# Designing a minibinder against phosphoheptose isomerase

A histidine near the C-terminus of the target, phosphoheptose isomerase from Flavobacteriaceae, stood out on a largely helical site: the starting 67-residue minibinder met it with several backbone hydrogen bonds.

Target sequence: MISENLKEHIQVIEQTISKYEDDINFIASKCIKRLEAGGKIIIFGNGGSAADAQHMAAELVGSFSDKKRPALAAIALTTDTSTLTSISNDYSYDEVFSRQLEAFASEKDVVIGISTSGKSKNVINALQLGKERKSFVVGLSGNDGGQMNAVCDKNIIVCSNHTSRIQETHIFIEHSICDILDKHFLK

Starting binder: GPSPYEREARRLLRALRANADDVDVMRRILRRMRDILFDVKGGTAESRAIIATVEEAEELFFARRDQ

That histidine, His184, faced the end of the binder's helix 2 and the following loop. Helices 2 and 3 also covered the target's hydrophobic Phe26, Ile32 and Ile180, its acidic Glu21, Asp22 and Asp23, and its basic Lys30 and Lys33.

Every structure and outcome here came from a prediction, with nothing measured at the bench. Each design made replacements in the template, the best binder so far, and was compared with it.

## V40L

V40L ranked worse than the template. Leucine kept the backbone hydrogen bond that the binder's loop residue Val40 had made with the target's His184, so the contacts did not explain the decline.

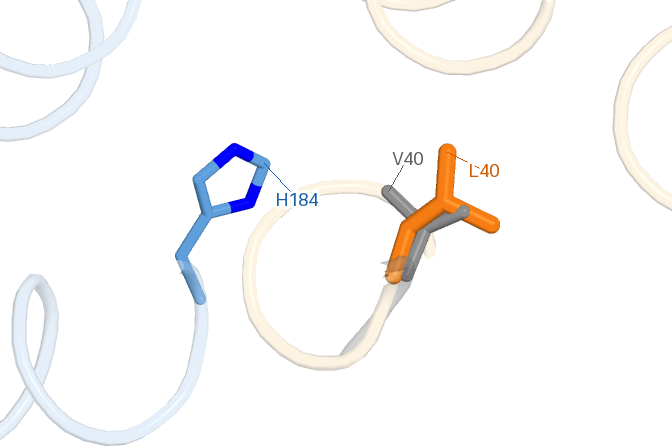
V40L beside the target's His184, with the old side chain gray, the new one orange and target residues blue. These views use one predicted model apiece and draw its polar contacts as dashes; the discussion ignores those that don't recur across predictions.

## V40A+K41S

V40A+K41S was predicted to impair binding severely. In the template, Val40 bonded to the target's His184 and Lys41 rested against its Lys187. With both side chains shortened, the binder could not be placed reliably, and either replacement could have been responsible.

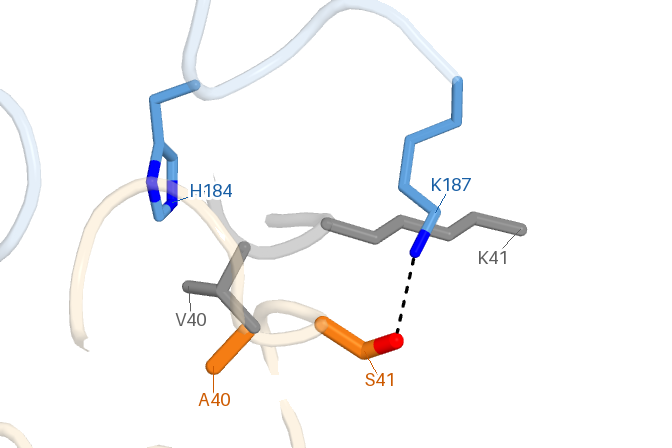
V40A+K41S with the target's His184 and Lys187.

## S47I

S47I was predicted to be deleterious. Isoleucine traded the helix 3 serine's hydrogen bond to the target's Glu36 for packing against Glu36 and His184. Binder residues Val40, Gly42 and Gly43 also lost their backbone hydrogen bonds to the target, suggesting that the branched side chain displaced the loop.

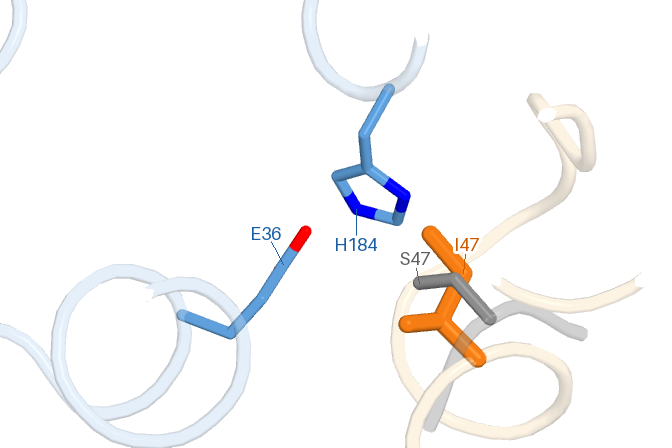
S47I with the target's Glu36 and His184.

## F38M+F62E

F38M+F62E ranked far worse. The binder's Phe38 had covered the target's Ala28, Ile32 and Ile180, while Phe62 lay against Asp22, Asp23, Phe26 and Lys154. No dependable binding mode remained, perhaps because two rings were lost and an acid was introduced near two aspartates.

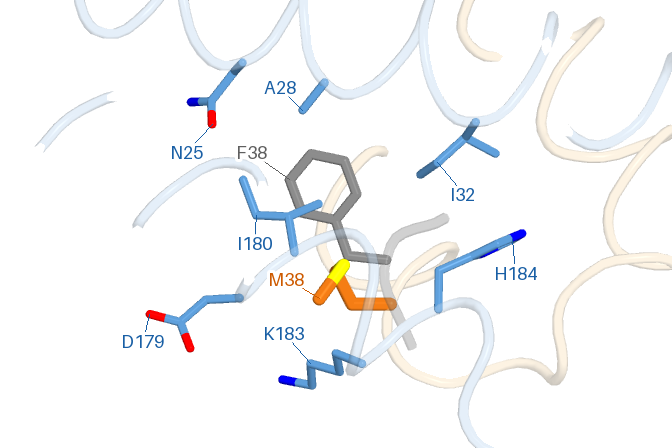
F38M overlaid on the template's pose, near target residues including Ile32, Ile180 and His184.

## G42L+F61N

G42L+F61N was predicted to destabilize the complex greatly. The binder's Gly42 had bonded backbone to backbone with the target's His184, and Phe61 had leaned on Asp22. The new arrangement was uncertain; leucine may have crowded the loop, and asparagine offered less packing surface.

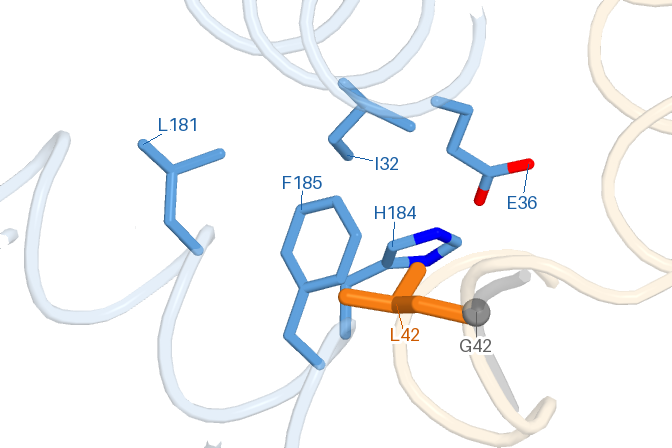
G42L overlaid on the template's pose, near target residues including Glu36, His184 and Phe185.

## R34I+L37I

R34I+L37I ranked worse. Binder position 34 kept the target's Asn25 but lost Phe26, while position 37 kept its His184 bond but lost Ser29 and Ile32. Although Ser47 gained a bond to His184, Phe38 and Asp39 shed contacts. Two beta-branched residues may have fitted helix 2 poorly.

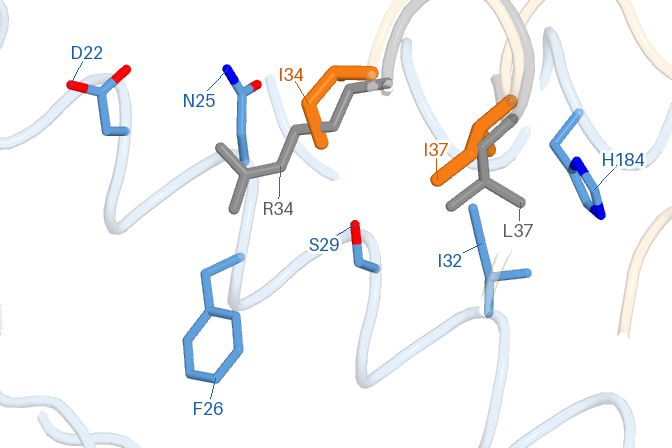
R34I+L37I with target residues including Asn25, Phe26, Ser29 and Ile32.

## R34D+V54L

R34D+V54L was predicted to be strongly deleterious. The binder's Arg34 had packed against the target's Asn25 and Phe26, whereas Val54 only grazed Ser29. With no trustworthy placement, charge reversal near the acidic patch and added bulk both remained possible causes.

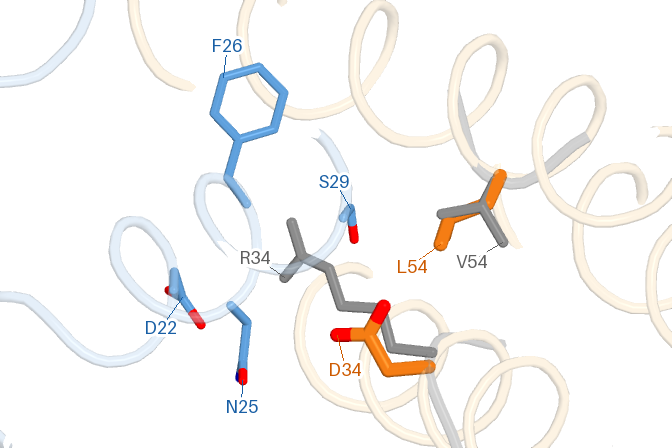
R34D+V54L overlaid on the template's pose, with the target's Asp22, Asn25, Phe26 and Ser29.

## V40R+E58K

V40R+E58K ranked far below the template. Besides changing the loop beside His184, it removed the binder's Glu58, which had touched the target's Phe26 and hydrogen-bonded to Ser29. The binder found no convincing position, possibly because the new lysine repelled the target's Lys30.

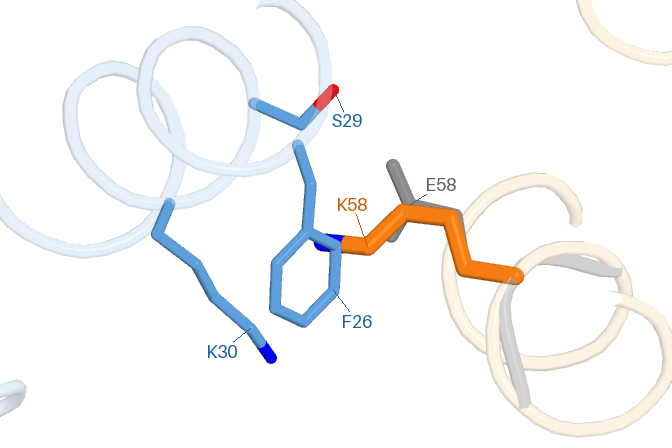
E58K overlaid on the template's pose, with the target's Phe26, Ser29 and Lys30.

## D35S+D39S

D35S+D39S was predicted to improve binding and became the template. Binder position 35 had no persistent target contact before or after, while position 39 exchanged a salt bridge with the target's Lys183 for a hydrogen bond. That bridge was evidently dispensable, but the contacts left the gain unexplained.

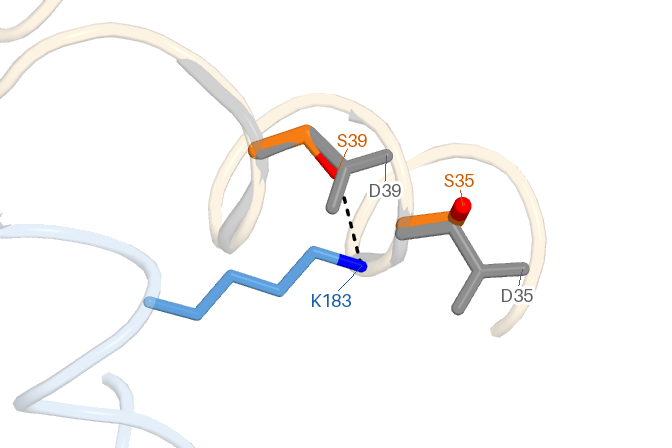
D35S+D39S with the target's Lys183.

## F38M+G42E

F38M+G42E was predicted to impair binding sharply. Methionine abandoned the target's Ile32 and Ile180 for Lys183 and His184. Glutamate packed on His184 and Phe185 but sat near the like-charged Glu36. Binder positions 38, 40 and 42 all lost their His184 bonds, which new contacts elsewhere apparently could not offset.

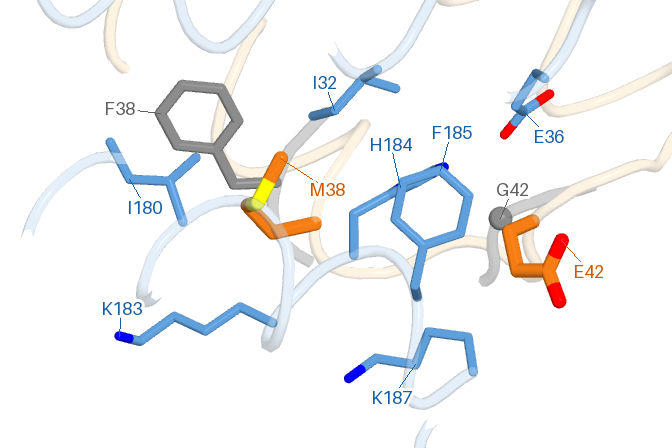
F38M+G42E with target residues including Ile32, Glu36, Ile180 and His184.

## F38Y

F38Y was predicted to be neutral and was not kept. Tyrosine still covered the target's Ile32 and Ile180 and added Lys183, although binder positions 38 and 40 lost their His184 bonds. Preserved aromatic packing may explain the tolerance.

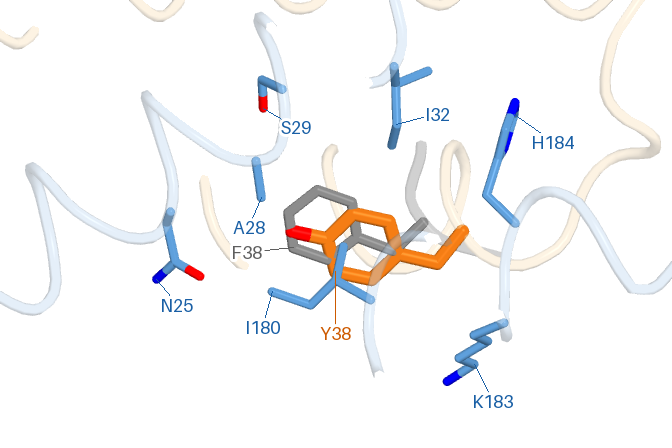
F38Y with target residues including Ile32, Ile180 and Lys183.

## R31K

R31K ranked about level with the template, which stayed unchanged. The binder's Arg31 had formed a salt bridge with the target's Glu21, whereas lysine found no lasting partner. This bridge seemed to contribute little.

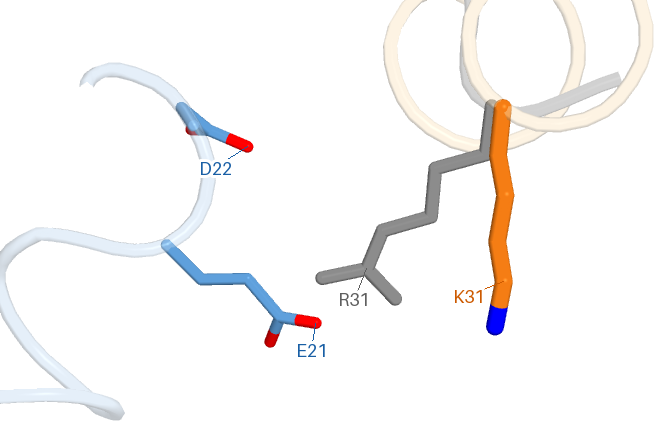
R31K with the target's Glu21 and Asp22.

## R34Y+E55F

R34Y+E55F was predicted to stabilize the complex and was carried forward. Tyrosine, like arginine, packed on the target's Asn25. Phenylalanine gave up salt bridges to Lys30 and Lys33 but lay against both and Ser29. The binder's Glu58 now paired with Lys30, and Phe38 reached Asn25. Neither replacement could be credited alone.

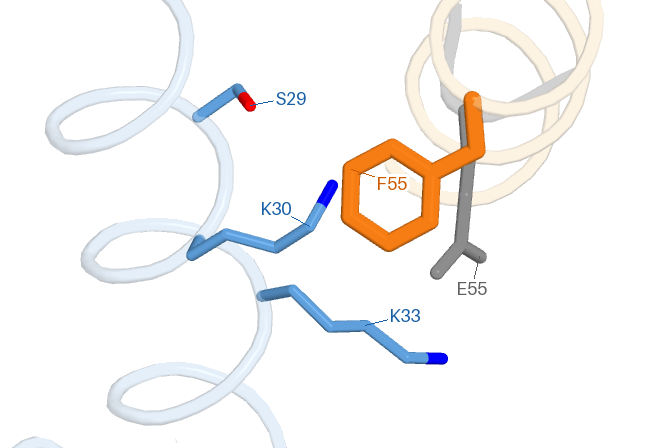
E55F with the target's Ser29, Lys30 and Lys33.

## F61M

F61M ranked far worse. Methionine failed to maintain the ring's contact with the target's Asp22, and the binder's Phe55 lost all three packing partners. Despite gains at Tyr34 and Ile51, this suggested that the rigid ring helped seat helix 3, consistent with the poor showing of G42L+F61N.

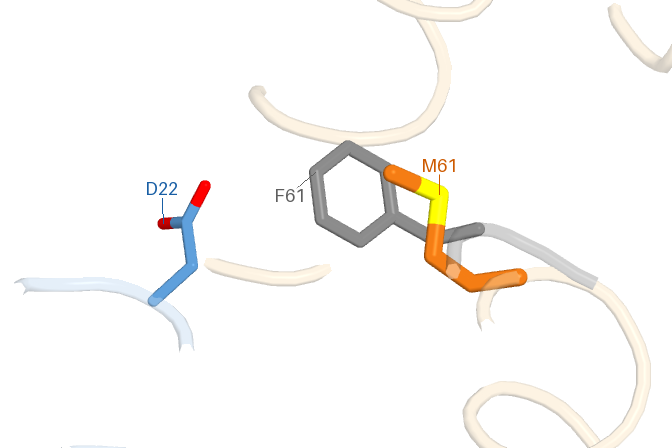
F61M with the target's Asp22.

## R27Q+I51A

R27Q+I51A was predicted to be roughly neutral and was set aside. Glutamine replaced a salt bridge to the target's Asp22 with a hydrogen bond, while alanine lost isoleucine's packing on Ile32 and Lys33. The binder's Leu37 and Ser47 also lost contacts. Why this cost so little was unclear.

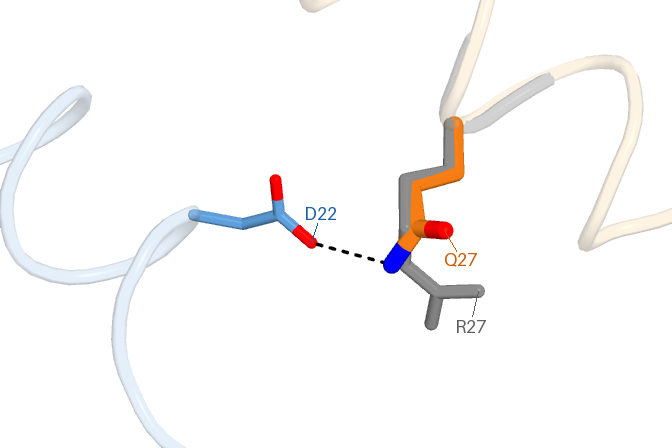
R27Q with the target's Asp22.

## F55D

F55D was predicted to be beneficial and became the template. Aspartate restored salt bridges to the target's Lys30 and Lys33, which probably suited this basic patch better than a ring did. The binder's Tyr34 gained Ser29 and Ile51 regained Glu36, while Ser47 lost His184 and Phe62 lost Asp23. The result hinted that tyrosine drove the earlier R34Y+E55F gain, though R34Y was never tested alone.

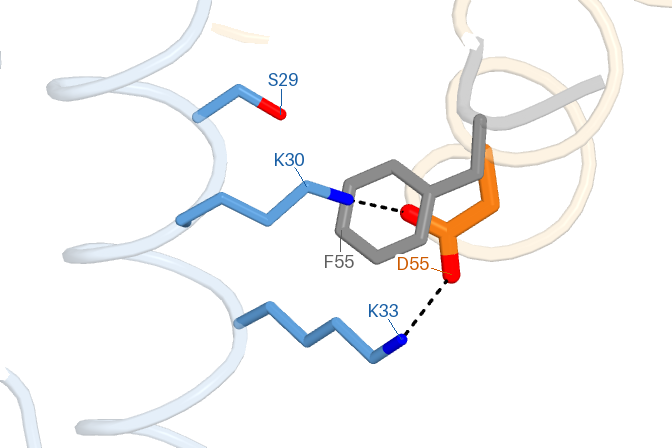
F55D with the target's Ser29, Lys30 and Lys33.

## The resulting binder

The best design carried R34Y+D35S+D39S+E55D. It ranked far better than the start, with a confidently predicted interface.

Final binder: GPSPYEREARRLLRALRANADDVDVMRRILRRMYSILFSVKGGTAESRAIIATVDEAEELFFARRDQ

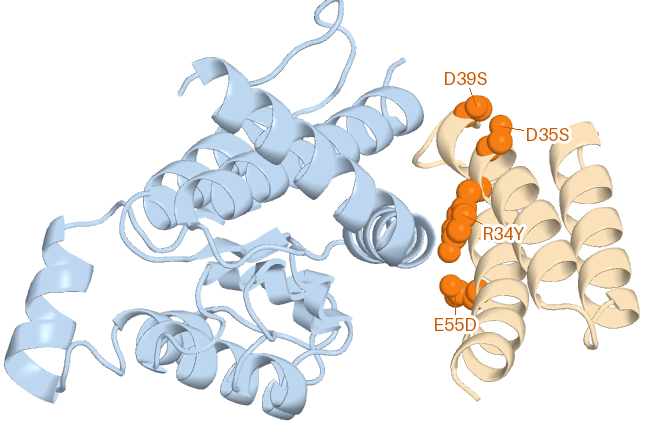
The final complex, with the target pale blue, the binder pale orange and side chains differing from the start as orange spheres.

## What this target wants from a binder

The predictions favored an aromatic ring at binder position 38, over the target's Ile32 and Ile180, and phenylalanine at 61, against Asp22. Leu37 and Phe62 added packing, though neither was tested alone. Around the target's His184 and Glu36, the preferred binder kept Val40, Gly42, Gly43 and a small, polar Ser47, with the loop backbone supplying hydrogen bonds.

Acids at binder positions 55 and 58 complemented the target's Lys30 and Lys33. Tyrosine at 34 and serines at 35 and 39 belonged to favored pairs, whereas the salt bridges from 27, 31 and 39 appeared expendable.

The predictions argued against leucine at 40, isoleucine at 47 and methionine at 61. Less certainly, since they appeared only in pairs, they disfavored methionine at 38, larger residues at 42, and aspartate at 34 or lysine at 58, near like charges on the target.